Client: The target is a bacterial DUF4258 domain-containing protein, with this sequence: MAILKLKSNSTIKFSSHAIQRMFERGFKKESVVKAVRNGEIIKEYPNDKPYPSYLLLAMANNEILHIVIAYNKIENEVYIVTVYSPDKKIWSDDFRQRRK

My starting binder is a nanobody, numbered sequentially along its chain: QVQLVESGGSLVQPGGSLRLSCAASGRDLSDYDVGWFRQAPGKEREFVAAIDSLQGEPNYADSAKGRFTLSRDNTKNTVYLQMNSLKPDDTAVYYCAAGRWLGISVSPKGYAYWGQGTQVTVSS

Modelled complex:
Amino acid sequence: MAILKLKSNSTIKFSSHAIQRMFERGFKKESVVKAVRNGEIIKEYPNDKPYPSYLLLAMANNEILHIVIAYNKIENEVYIVTVYSPDKKIWSDDFRQRRK
Amino acid sequence: QVQLVESGGSLVQPGGSLRLSCAASGRDLSDYDVGWFRQAPGKEREFVAAIDSLQGEPNYADSAKGRFTLSRDNTKNTVYLQMNSLKPDDTAVYYCAAGRWLGISVSPKGYAYWGQGTQVTVSS
Repeated sequence: MAILKLKSNSTIKFSSHAIQRMFERGFKKESVVKAVRNGEIIKEYPNDKPYPSYLLLAMANNEILHIVIAYNKIENEVYIVTVYSPDKKIWSDDFRQRRK
Repeated sequence: QVQLVESGGSLVQPGGSLRLSCAASGRDLSDYDVGWFRQAPGKEREFVAAIDSLQGEPNYADSAKGRFTLSRDNTKNTVYLQMNSLKPDDTAVYYCAAGRWLGISVSPKGYAYWGQGTQVTVSS
């Protein structure tokens, strides 16, 4: 099962980088939180430090987004690392795989 | 668990060109942000250039802009630094470094994996 479903009571925190990108793109925190909770995991990095990280495919404001999260399962905390709109020159048409 | 090996450093005359390679084993380098740093004798390690894993966006130090070009070849699991119009001040050991979720960071902190370095010497 490649889909991670986050607990509805998880705490969501934002990095300074993620806040800056959201501000530049006009995304509100509420929209990104909803996108994270309904996003599909397309890549997993279980050995990332300090916590495992994941690349999510999601939608907000009728746009396809990639969201990078780190997840502290002990404290049930999701840390949003960055948010961006994937470029079709780099990503496949469905935005799940990098082009070779 | 990424192993990085730099190559391509040599002695070159001012105005010359070199291409440095950073080849990776163990992991797919396309999943990592890659940075090039250099260190001249008696100086601190300084940022040269970086390319992120997510958007492929390059960033160059001011001293490198217009002369150095980063590129990534995912089929060879390798990142290249093409260095043109080399100057004596470019003399240094060049290191490639890899990390995750760094973007195009100019700081060596956060890069978890480093190569052994390759010497570039620009002298007449």

Where does it sit?

Consultant: On a face of the target where strands carrying Y45, V68, V81 and Y84 meet loops carrying D48, W91 and R98. All the structures and outcomes I describe come from computer prediction, and none from experiment.

Client: The first trial changes the binder's D to E at position 52 and P to T at position 58. Does it bind more tightly or more loosely?

Consultant: More tightly, by prediction. Neither CDR2 position touches the target steadily before or after, so the contacts don't explain the gain, and neither mutation can take sole credit. Both enter the incumbent, the best design so far, on which each trial builds.

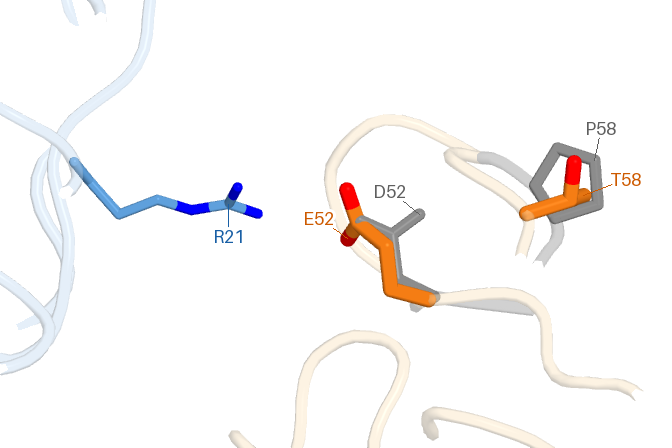
D to E at position 52 and P to T at position 58 with target R21, showing old side chains in gray, new ones in orange and target residues in blue. These views use one predicted model apiece and draw its polar contacts as dashes; the description keeps to bonds found in a majority of the models.

Client: Does R to L at position 100 affect binding?

Consultant: It seems to: predicted binding weakens. This CDR3 arginine lies against target Y45 and D48 and forms a salt bridge with D48. Leucine keeps the packing but has no charge, which probably explains the loss. R100 stays.

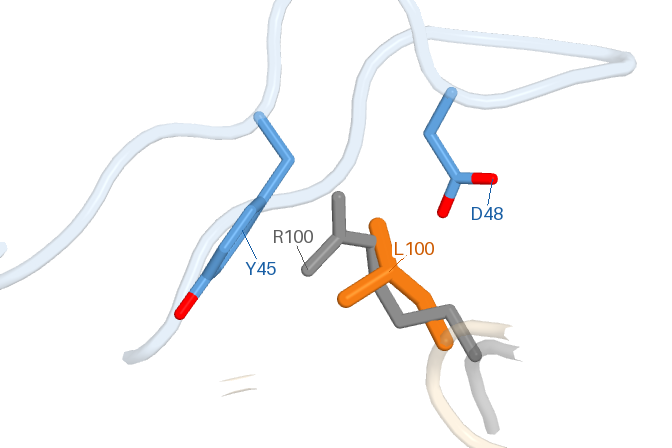
R to L at position 100, with target Y45 and D48.

Client: How would you label L to W at position 54 with E to Q at position 57?

Consultant: Detrimental, as modelled. In CDR2, tryptophan repeats leucine's packing on target Y84 and its backbone hydrogen bond to target W91, while glutamine gives up the salt bridge from E57 to target R21. The missing charge is a plausible cause, though the larger ring may contribute. Neither is kept.

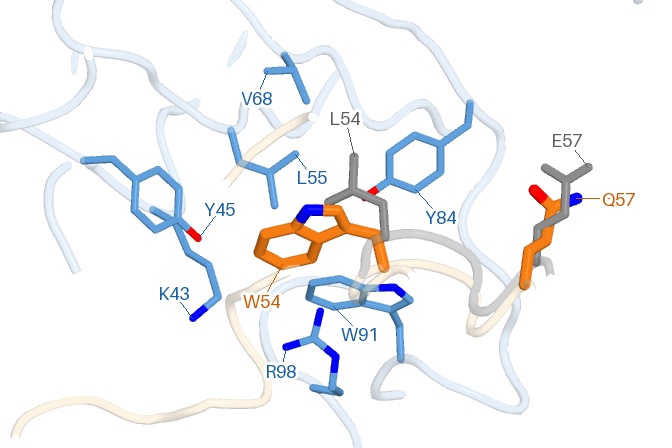
L to W at position 54 and E to Q at position 57, with target residues including Y84, W91 and R98.

Client: With W to T at position 101, is binding tighter or looser?

Consultant: It is predicted to be far looser. The CDR3 tryptophan rests on the target's Y45, S53, V68 and V81 and hydrogen-bonds to its D48 and S53. With threonine, the binder cannot be placed reliably at all. That suggests the large ring is an anchor, and it stays.

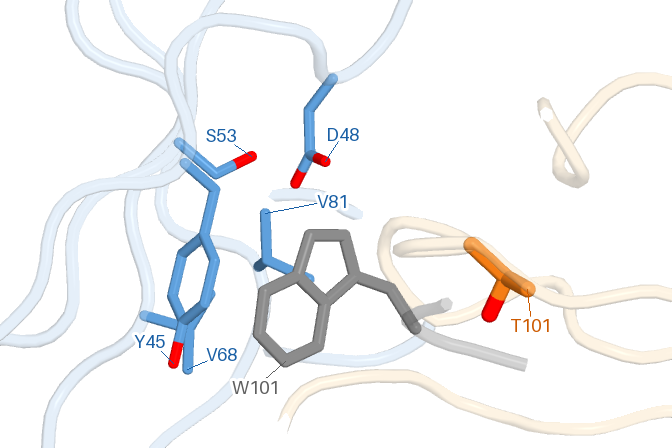
W to T at position 101, with target Y45, D48, S53, V68 and V81.

Client: Does G to D at position 56 make a difference?

Consultant: Apparently so: computed binding improves. The CDR2 glycine only grazes target I90, whereas aspartate packs against it and forms a salt bridge with target R98. Binder S30 loses its backbone hydrogen bond to R98, and binder D31 its salt bridge there, but the trade seems worthwhile. D56 joins the incumbent.

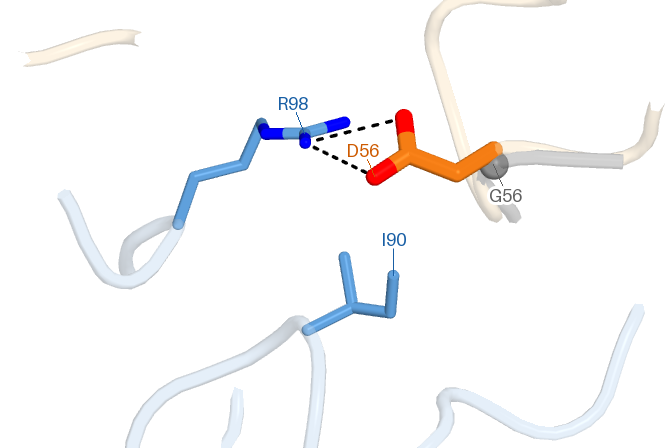
G to D at position 56, with target I90 and R98.

Client: Is G to F at position 103 beneficial, detrimental or neutral?

Consultant: Beneficial, the prediction says. Glycine makes no lasting contact from this part of CDR3, while phenylalanine reaches target H17, V81 and T82. The ring probably helps by burying surface that was left uncovered. F103 is carried forward.

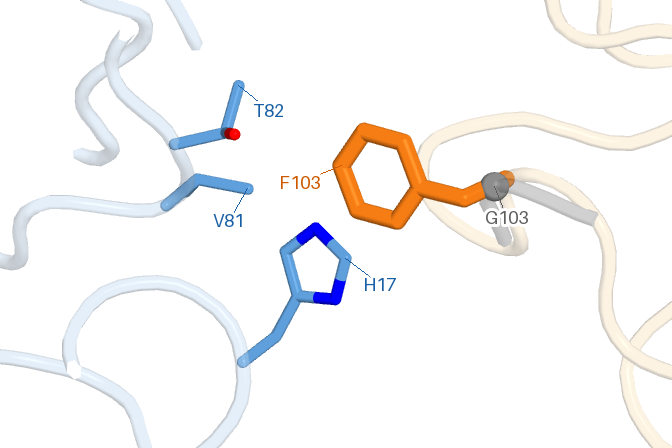
G to F at position 103, with target H17, V81 and T82.

Client: Do L to T at position 54 and R to S at position 100 tighten or loosen binding?

Consultant: They are expected to loosen it greatly. T54 preserves leucine's contacts with target Y84 and W91 and adds a backbone hydrogen bond to target R98. S100 trades arginine's packing and salt bridge for a hydrogen bond to target D48. Position 100 looks the likelier cause, but this trial can't separate them. Both are dropped.

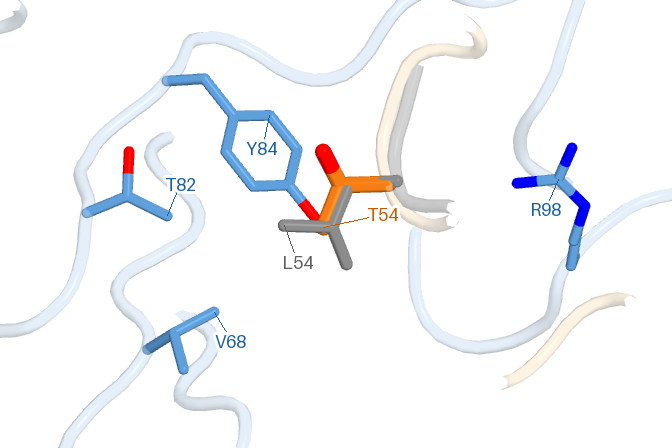
L to T at position 54, with target V68, T82, Y84 and R98.

Client: Does the binder's S to G at position 53 change anything?

Consultant: It seems to: modelled binding weakens sharply. This CDR2 position keeps its backbone hydrogen bond to target R98, and binder D31 and L54 even gain hydrogen bonds to target Y45 and R98, respectively. The contacts don't account for the drop, though glycine may make the loop too flexible. Serine stays.

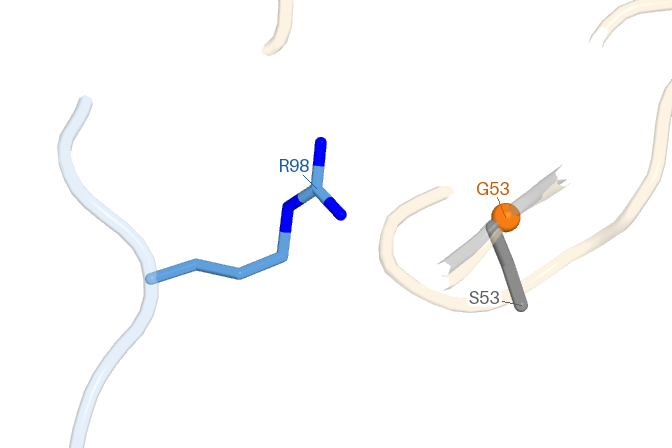
S to G at binder position 53, with target R98.

Client: Which label fits R to T at position 100?

Consultant: Detrimental, by prediction. Threonine hydrogen-bonds to target D48, but loses the salt bridge and the packing on target Y45 and D48. A short neutral side chain seems a poor substitute for a long charged one, so arginine remains.

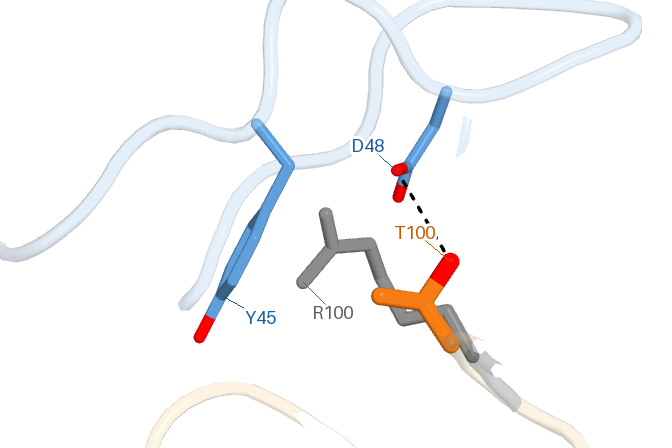
R to T at position 100, with target Y45 and D48.

Client: With S to N at position 30 and S to A at position 53, is the binder's grip tighter or looser than the incumbent's?

Consultant: Looser, as computed. In CDR1, N30 packs on target R98, which serine only brushed, but A53 loses the backbone hydrogen bond to R98. Binder E52 gains a salt bridge to target R21, and binder L54 gains packing on target W91 and a backbone hydrogen bond to R98. Added contacts again bring no benefit. Losing serine 53 may be the common thread, though N30 clouds that inference. Neither is adopted.

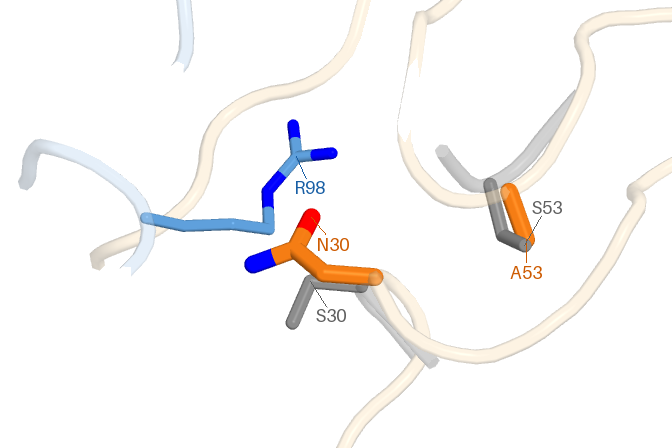
S to N at position 30 and S to A at binder position 53, with target R98.

Client: Does Q to Y at position 55 affect binding?

Consultant: It appears to: predicted binding falls steeply. The CDR2 glutamine packs on target Y84 and P86, and hydrogen-bonds to target W91 and the backbone of target S85 and D87. Tyrosine retains only the Y84 packing. Its bulky ring presumably cannot reproduce the bonds of a slim amide. Q55 stays.

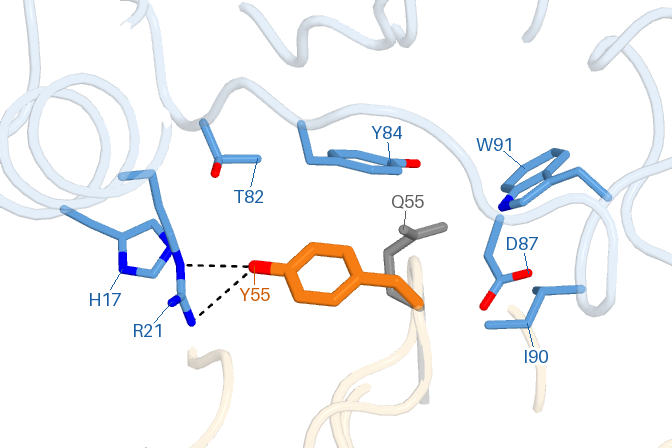
Q to Y at position 55, with target residues including Y84, D87 and W91.

Client: What label does R to S at position 100 get on its own?

Consultant: Strongly detrimental, in the model. Serine hardly reaches target D48, and both the salt bridge and the packing on target Y45 disappear. This mutation alone could therefore explain the earlier result with T54. The incumbent stands.

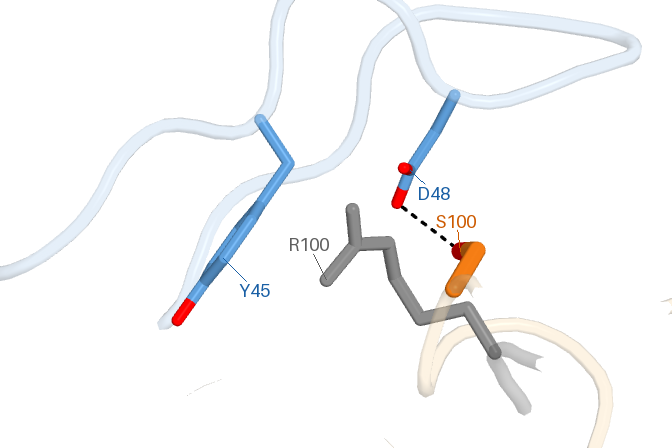
R to S at position 100, with target Y45 and D48.

Client: Do S to D at position 30 and F to Y at position 103 make binding tighter or looser?

Consultant: Looser, the prediction indicates. D30 packs on target R98, and both it and binder D28 gain salt bridges to target K100. Y103 still lies on target H17 and T82, but swaps its packing on target V81 for a hydrogen bond to that residue's backbone. Burying a hydroxyl may be costly, though neither mutation is isolated. Both are set aside.

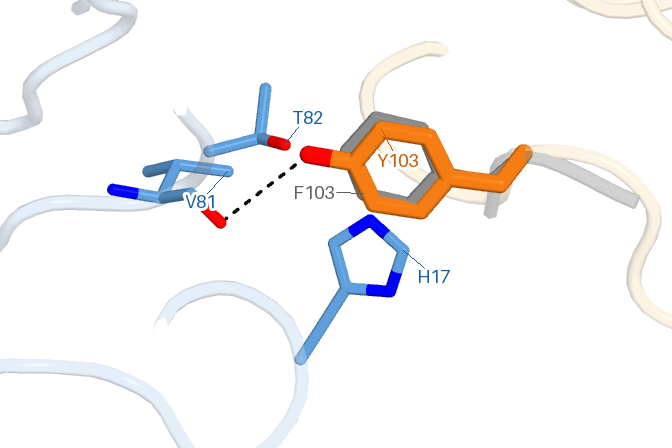
F to Y at position 103, with target H17, V81 and T82.

Client: Does S to T at position 30 have an effect?

Consultant: It doesn't appear to: predicted binding is about the same. Either side chain just skims target R98, so the extra methyl group probably has little to do. The incumbent keeps serine.

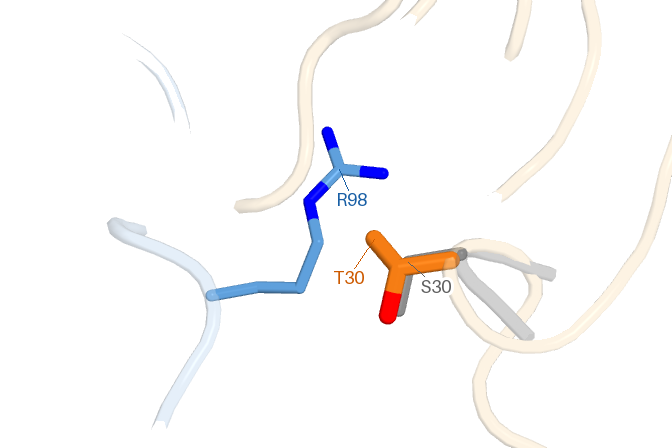
S to T at position 30, with target R98.

Client: How do you label R to L at position 100 with I to L at position 104?

Consultant: Detrimental, as modelled. L100 again packs on target Y45 and D48 without the salt bridge, and L104 loses isoleucine's faint touch on target R21. Since L100 alone also ranked lower, this says little about position 104. Neither is retained.

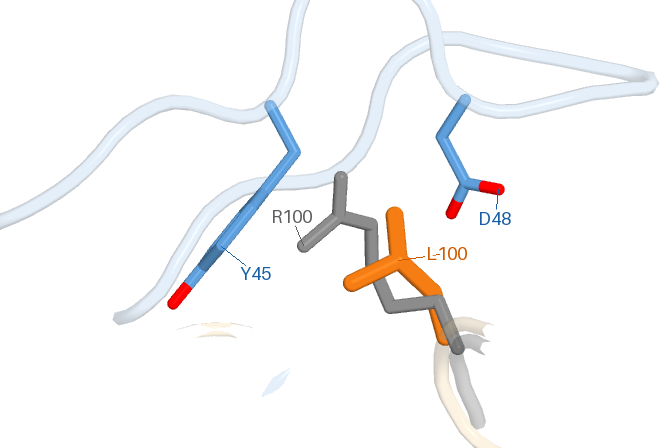
R to L at position 100, with target Y45 and D48.

Client: Is binding tighter or looser with F to K at position 103?

Consultant: Much looser, by prediction. Phenylalanine covers target H17, V81 and T82, while lysine finds no stable contact. A flexible, charged side chain seems ill suited to a patch that accommodates a nonpolar ring. F103 remains.

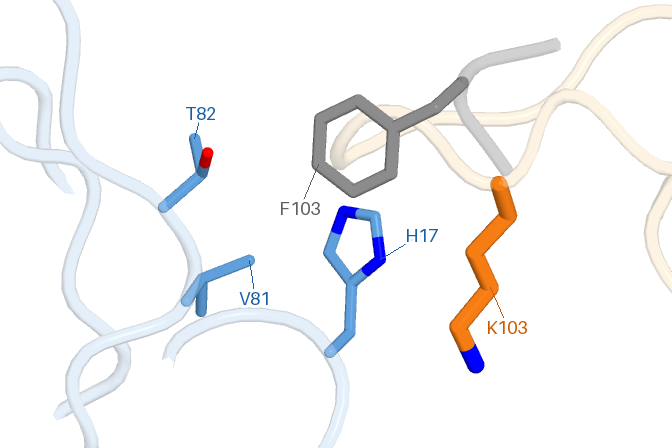
F to K at position 103, with target H17, V81 and T82.

Client: Do R to M at position 100 and W to Y at position 101 affect binding?

Consultant: They seem to: computed binding weakens greatly. Methionine preserves the packing on target Y45 and D48 but not the salt bridge. Tyrosine keeps tryptophan's hydrogen bonds and its packing on target S53, V68 and V81, yet no longer covers target Y45. Both losses may count, and neither mutation is kept.

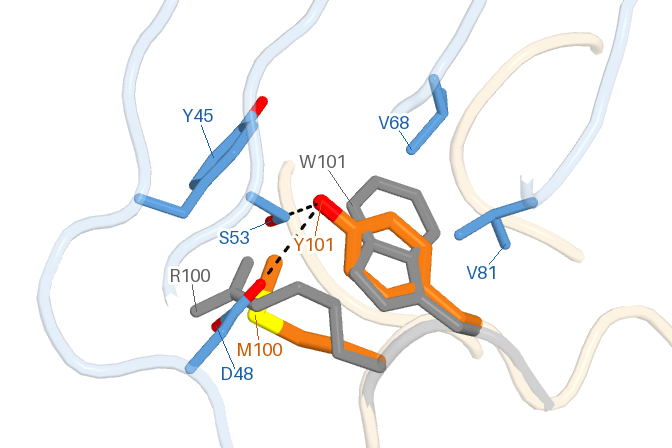
R to M at position 100 and W to Y at position 101, with target Y45, D48, S53, V68 and V81.

Client: Which design is best overall?

Consultant: The one combining D to E at position 52, P to T at position 58, G to D at position 56 and G to F at position 103. It has a confidently modelled interface and is predicted to bind far better than the start. Its sequence is: QVQLVESGGSLVQPGGSLRLSCAASGRDLSDYDVGWFRQAPGKEREFVAAIESLQDETNYADSAKGRFTLSRDNTKNTVYLQMNSLKPDDTAVYYCAAGRWLFISVSPKGYAYWGQGTQVTVSS

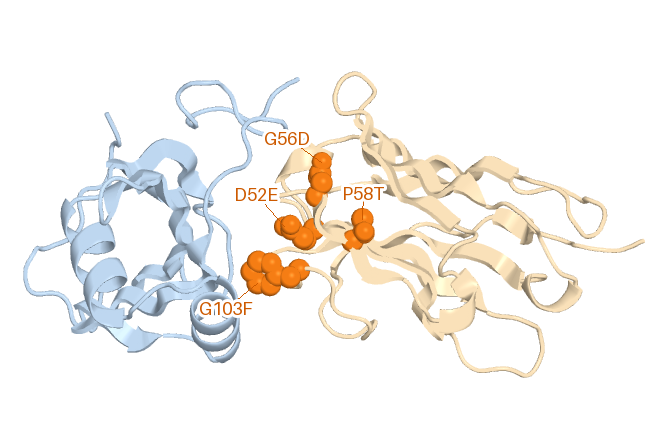
The whole final complex, with the target pale blue, the binder pale orange and the side chains that differ from the start as orange spheres.

Client: So what does this target want from a binder?

Consultant: In CDR3, the predictions favor tryptophan at 101 over the target's Y45, V68 and V81, a long, positive arginine at 100 against its D48, and a nonpolar aromatic ring at 103 on its H17, V81 and T82.

In CDR2, they favor glutamine at 55 to hydrogen-bond with the target's loop around S85, an acid at 56 facing its R98, and probably another at 57 facing its R21. Serine at 53 is preferred, and E52 and T58 are favored as a pair, for reasons the contacts leave open. Position 30 takes serine or threonine about equally well.

They argue against removing the charge at 100, shrinking 101, or placing lysine at 103, tyrosine at 55 or glycine at 53. They also caution against judging by added contacts alone, since several variants gain bonds and still rank lower.